Mutating a helical minibinder against human Contactin-1

The binder covers a patch of strands and loops on an Ig-like C2-type domain of human Contactin-1, where exposed isoleucine and leucine side chains lie among small, polar and charged residues. It is an 84-residue minibinder that meets this surface with its first two helices.

The target sequence: PTRIILAPINADITVGENATMQCAASFDPALDLTFVWSFNGYVIDFNKENIHYQRNFMLDSNGELLIRNAQLKHAGRYTCTAQTIVDNSSASADLVVR

The starting binder: SNYEKAIKQAVKIIDQLMDRLREFMEKGELTAHILSVITKLYLWLLARYEGIADDEEYKRKAKEFGDLIEEYAKLVEEKEAAEN

Folding the sequences together gives this model.
Amino acid sequence: PTRIILAPINADITVGENATMQCAASFDPALDLTFVWSFNGYVIDFNKENIHYQRNFMLDSNGELLIRNAQLKHAGRYTCTAQTIVDNSSASADLVVR
Amino acid sequence: SNYEKAIKQAVKIIDQLMDRLREFMEKGELTAHILSVITKLYLWLLARYEGIADDEEYKRKAKEFGDLIEEYAKLVEEKEAAEN
């Protein structure tokens, strides 16, 4: 079964700084694993929201969300969902921007 | 500083992974797959945080994690030998 083994960590940064969120999971090696990132419950569309959000290429077991030049509106809850075609698992962390 | 923030981030990541690995050891979840996933994460971490490689706290933590992975690997080997 898919299990989060590295959860994102809460971050507290100053307006204009960058933050990164890390996520990793173990999963059935016969399956493909993907990571989906959400902000306050809404899936991040990296094609539309690429000024501040970037998804870095990962090993098959981890994902990274880069939040560049964070503004006050980017403060909130970020959720990583690791998923395969059969199951998924999620973990969340909060970003504070001051 | 960005250097100091990277050290804090790396140490927290290492601590999480070590705790998870200790949980696998305690529960007897000793598999080549878990070893592979954790080892790949370790190698990713070393590459990702190359810029702070000389920091003494980071070096100490990274060595501790590597040693724990070696310990886990020996347990996996012992379990596989016992099952054959």

All structures and changes in binding here come from computation, not experiment. Mutations are always in the binder, and each mutant is built on and compared with the baseline, the best design so far.

What does R48K do to the salt bridge between helix 2 and target E64? The mutation is predicted to be tolerated, and the baseline stays. Lysine keeps the bridge, so either positive side chain seems to serve.

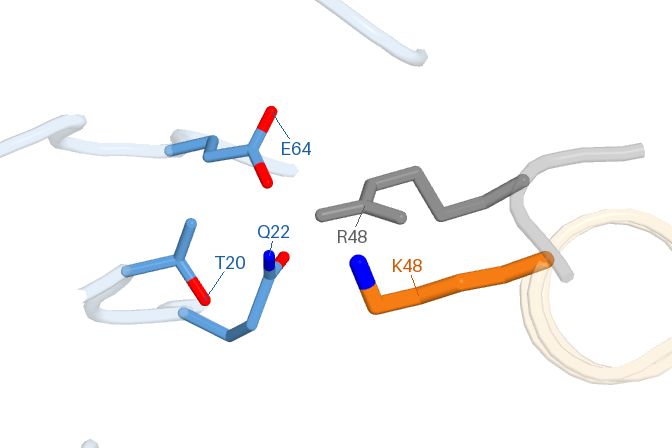
R48K near target T20, Q22 and E64, with the old side chain gray, the new one orange and target residues blue. Each close-up shows one of several predicted models, with close polar atoms joined by dashes; the description keeps to bonds found in a majority of the models.

What if that bridging arginine changes through R48H, while K12W replaces a helix 1 lysine lying against target I9? This mutant is far less likely to bind, by the model. It has no reliable placement on the target, so contacts cannot show which mutation is responsible.

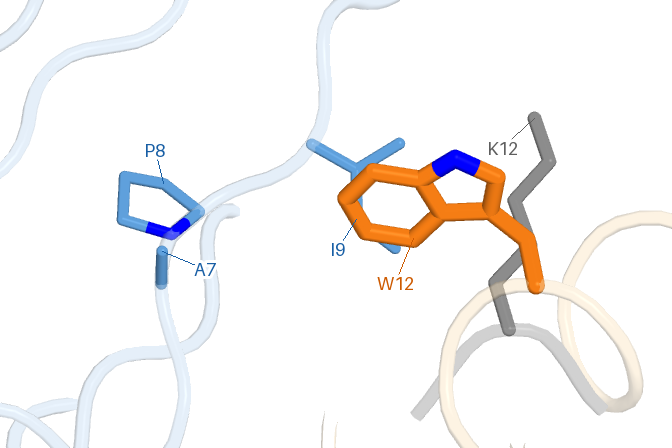
K12W beside target A7, P8 and I9.

How does L41F fare, enlarging a helix 2 leucine that sits among target I5, A24 and N62? It is predicted to diminish binding sharply. The bound arrangement becomes uncertain, possibly because a rigid ring does not fit the space that leucine fills.

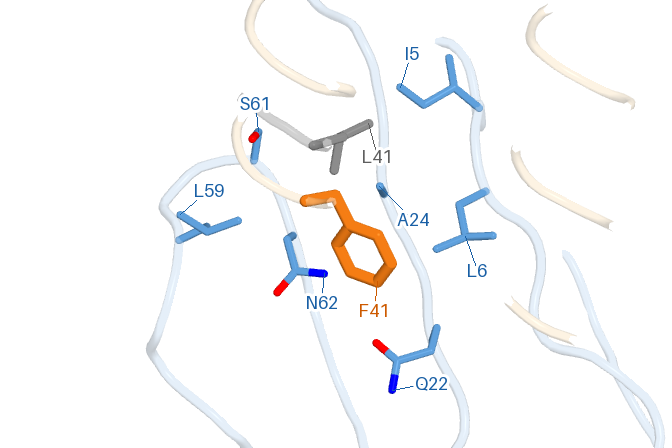
L41F among target I5, A24, N62 and their neighbors.

And I13F, which puts the same ring on helix 1 where isoleucine touches target L6? It ranks about level with the baseline and is not kept. The ring retains target L6 and reaches target I9 and Q22, while binder Q9 gains target I9 and binder Q16 loses target L6. The wider reach brings no evident benefit.

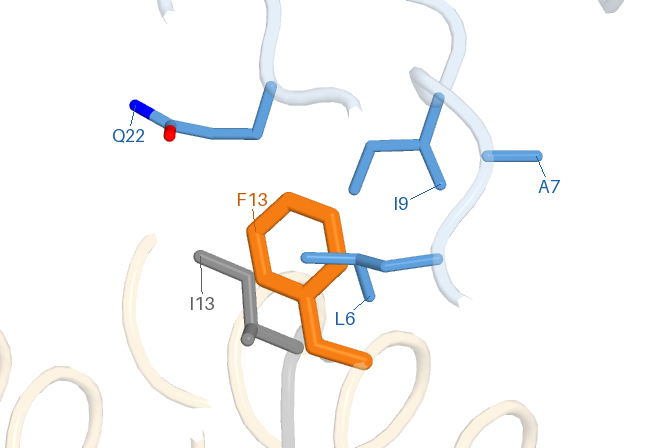
I13F with target L6, A7, I9 and Q22.

What happens when Q9R replaces a helix 1 glutamine hydrogen-bonded to target T20, and L41Y replaces the leucine by target A24? The result is a much poorer predicted binder, with no dependable bound structure. Given L41F, the ring at 41 is a reasonable suspect, though Q9R may contribute.

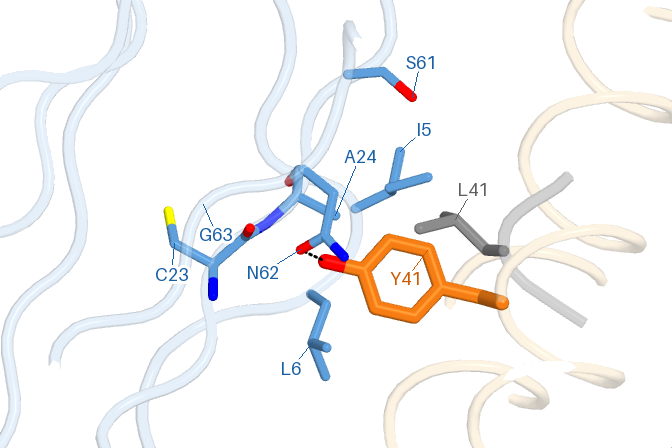
L41Y near target I5, A24, S61 and N62.

How about L17Y with R20G on helix 1, where the leucine only grazes target I5 and L6 and the arginine rests on target I5? The pair ranks far worse, and the model cannot settle on a complex. Tyrosine may crowd the interface, or flexible glycine may weaken the helix.

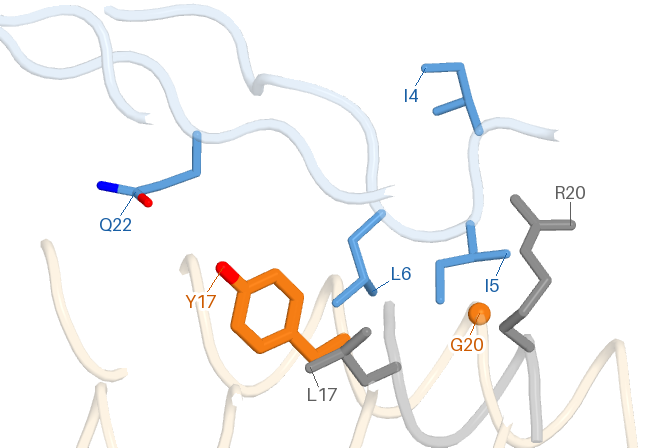
L17Y and R20G facing target I4, I5, L6 and Q22.

Does K12R, exchanging one positive side chain for another against target I9, make a difference? Predicted binding is essentially unchanged, and the baseline stands. Arginine keeps that contact and adds a hydrogen bond to the backbone of target N10, which may do little more than replace one to water.

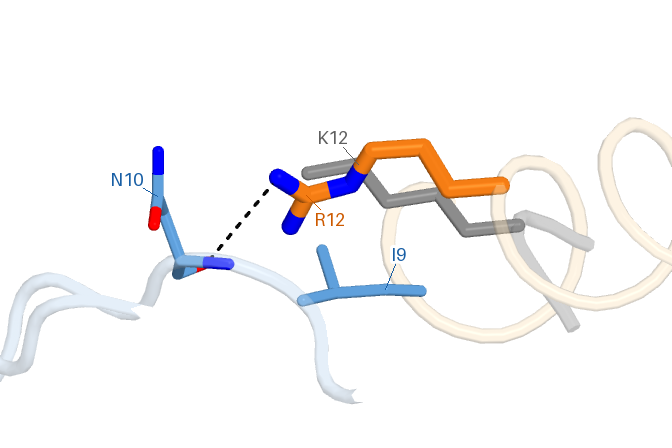
K12R next to target I9 and N10.

What comes of Q16M with R48S? Q16, on helix 1, touches target L6 and A7 and hydrogen-bonds to the A7 backbone, while R48 pairs with target E64. The combination is predicted to be damaging. Methionine lies against target A7 and I9 without the hydrogen bond, and serine makes no lasting contact. Either lost polar link could explain the decline.

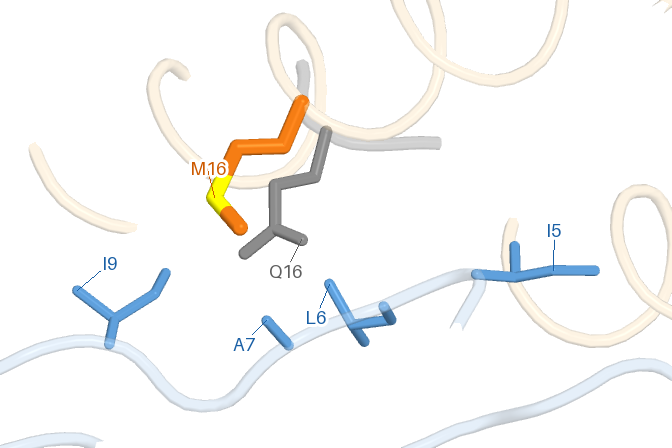
Q16M over target I5, L6, A7 and I9.

What does V37I do, adding one carbon to a helix 2 valine that touches target S61? It is predicted to boost binding and becomes the baseline. Isoleucine keeps target S61 and also reaches target S26 and F27, probably filling a gap that valine leaves open.

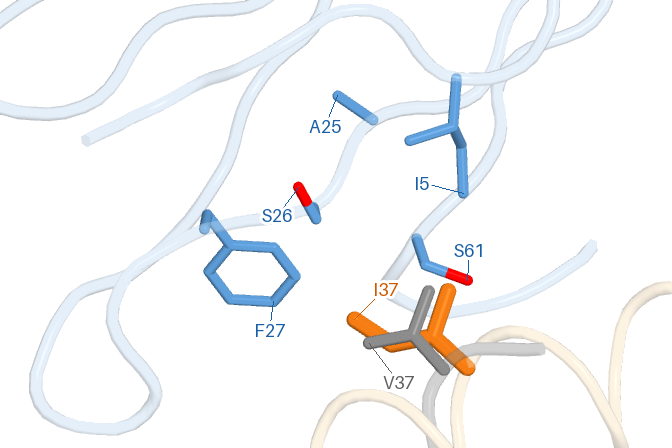
V37I among target S26, F27 and S61.

How do K12Q and I38F fare together, with the lysine against target I9 and the helix 2 isoleucine just brushing target I5? The mutant ranks better, and both mutations carry forward. Glutamine holds the contact with target I9, and phenylalanine settles onto target I5. Fuller hydrophobic cover is a plausible reason, but neither mutation is tested alone.

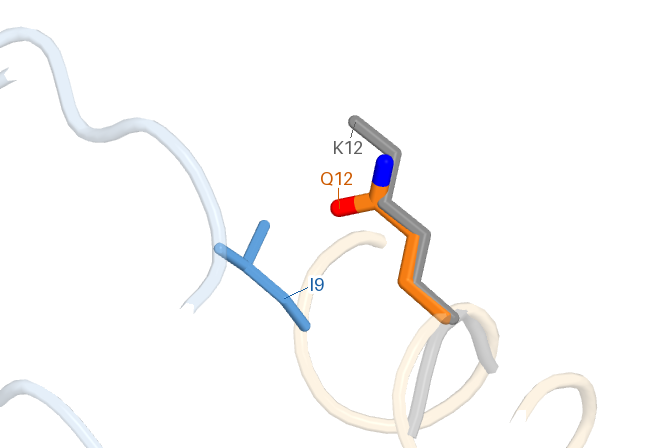
K12Q beside target I9.

What about R20A, shortening the arginine that lies on target I5 and close to target R3? It is predicted to be advantageous and joins the baseline. Alanine still touches target I5, so the gain likely comes from removing repulsion between two positive charges. Alanine also favors a helix, unlike the glycine tried here alongside L17Y.

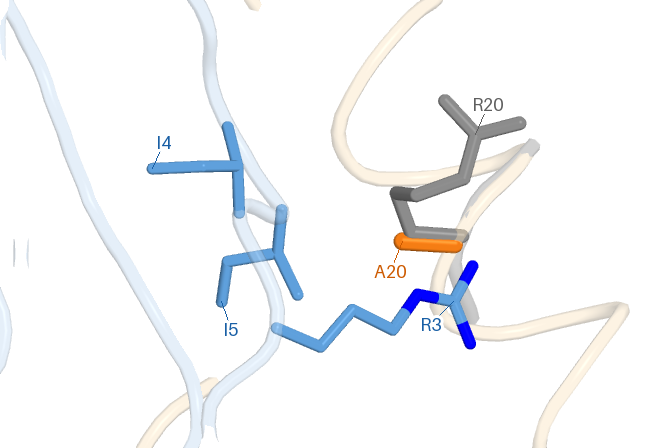
R20A opposite target R3, I4 and I5.

What follows from H33R with K40Y on helix 2? The histidine touches target F27 and P29 and hydrogen-bonds to the F27 backbone, and the lysine leans on target L59. By the model, this mutant is much less likely to bind. Arginine trades the hydrogen bond for a salt bridge with target D60, and tyrosine adds target N62. Binder I37 loses target F27 and binder W44 loses target M58, so the new contacts may come at the cost of a better fit.

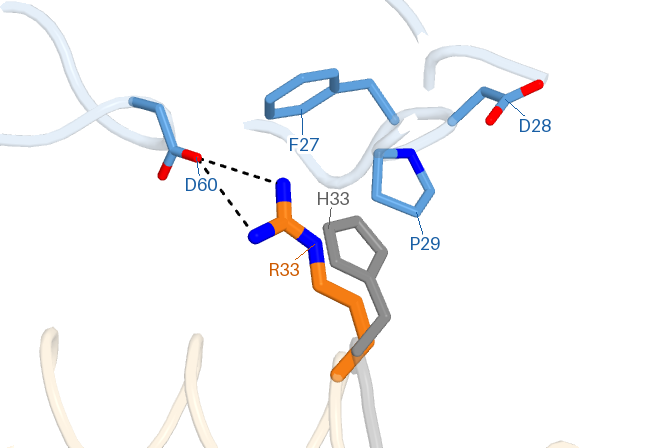
H33R near target F27, D28, P29 and D60.

Does L43G matter, at a helix 2 position with no consistent target contact? It is predicted to be tolerated but is not retained. Glycine makes no steady contact either, which suggests that this position contributes little to the interface.

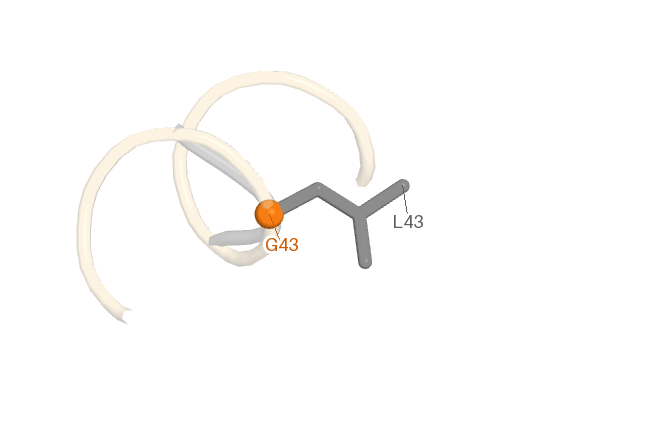
L43G, with no target residue near enough to draw.

How does Q16I fare, replacing the glutamine that touches target L6 and bonds to the backbone of target A7? It ranks far worse. Isoleucine touches target L6 and I9 but cannot make that hydrogen bond, and binder L17 and I37 lose target I5 and F27, respectively. The glutamine appears to help seat the binder in a way that hydrophobic packing does not.

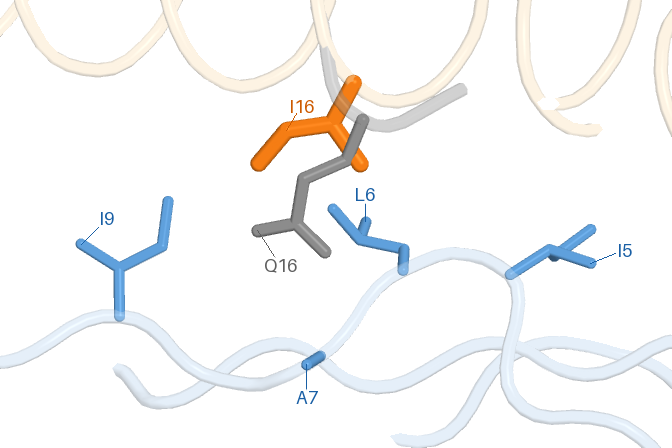
Q16I against target I5, L6, A7 and I9.

What if I13V trims the isoleucine resting on target L6? The mutant is about as good a predicted binder as the baseline, which stays. Valine still reaches target L6, and binder W44 now touches it too. Together with I13F, this suggests that the site accepts hydrophobic side chains of several sizes.

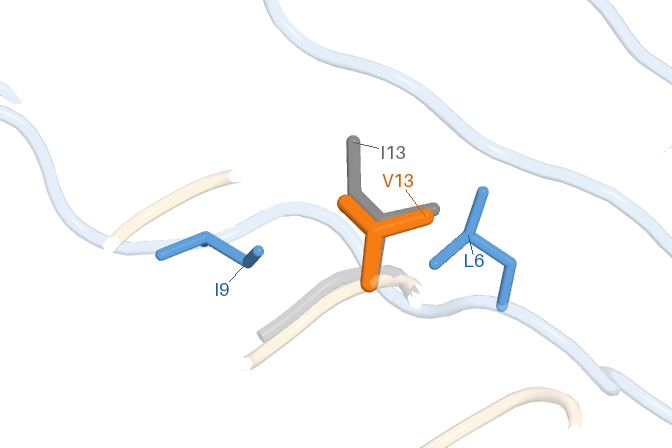
I13V with target L6 and I9.

What does L41Y do on its own, now that the leucine touches target A24, L59 and N62? It is predicted to be severely damaging. Tyrosine meets target I5, A24 and N62 and hydrogen-bonds to the backbone of target S61, but binder I37 loses target F27 and S61. The ring probably displaces neighboring packing, and excess bulk would fit every aromatic mutant at this position.

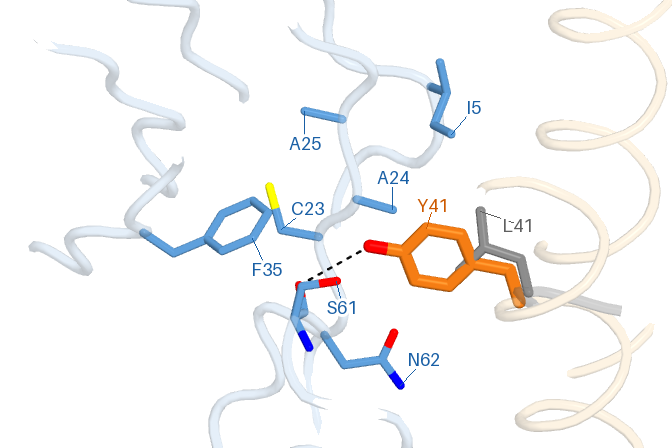
L41Y surrounded by target I5, A24, S61 and N62.

What about H33F, replacing the histidine bonded to the backbone of target F27, together with F38I, removing the ring on target I5? The mutant ranks about the same, and neither mutation is kept. Binder F33 touches target F27 and P29 without the hydrogen bond, and binder I38 scarcely reaches target I5. Neither that bond nor the ring at 38 looks indispensable, although the two mutations could offset each other.

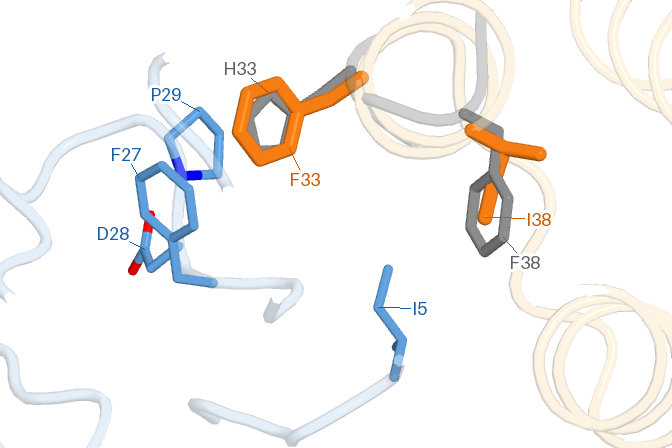
H33F and F38I with target I5, F27, D28 and P29.

How does Q16R combine with E23K, where the glutamine bonds to target A7 and the helix 1 glutamate forms a salt bridge with target R3? The pair is predicted to diminish binding greatly. Arginine preserves the backbone hydrogen bond, but lysine has no stable target contact, and binder L17 and A20 come off target I5. Reversing the charge beside target R3 is a likely cause, even though binder E29 takes up a bridge to it. The larger side chain at 16 may share the blame.

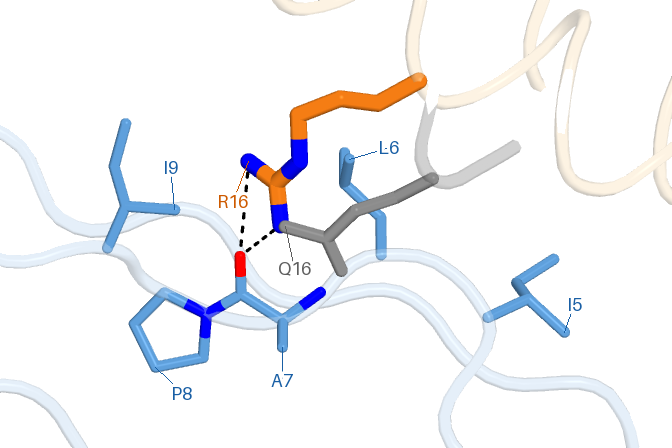
Q16R along target I5, L6, A7, P8 and I9.

The best design overall carries K12Q, R20A, V37I and I38F, and it is a far better predicted binder than the start.

Its sequence: SNYEKAIKQAVQIIDQLMDALREFMEKGELTAHILSIFTKLYLWLLARYEGIADDEEYKRKAKEFGDLIEEYAKLVEEKEAAEN

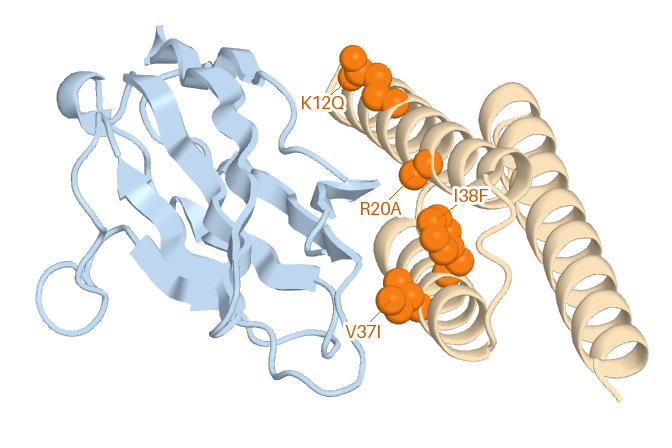
The whole final complex, with the target pale blue, the binder pale orange and side chains that differ from the start as orange spheres.

What, then, does this target want from a binder? The predictions favor covering target I5 and L6 with hydrophobic side chains, here binder I13, L17, A20, F24 and F38, with some freedom of size at 13. They favor glutamine at 16, bonded to the backbone of target A7, isoleucine at 37 against target S26, F27 and S61, and leucine at 41. Near target R3, they prefer a small neutral residue at 20 and probably a negative one at 23. Lysine and arginine serve about equally at binder positions 12 and 48, and glutamine also fits at 12.

The predictions argue against aromatic rings at 41, hydrophobic replacements at 16 and, less certainly, added positive charge near target R3. An extra hydrogen bond or salt bridge seems a poor trade when it disturbs the packing around it.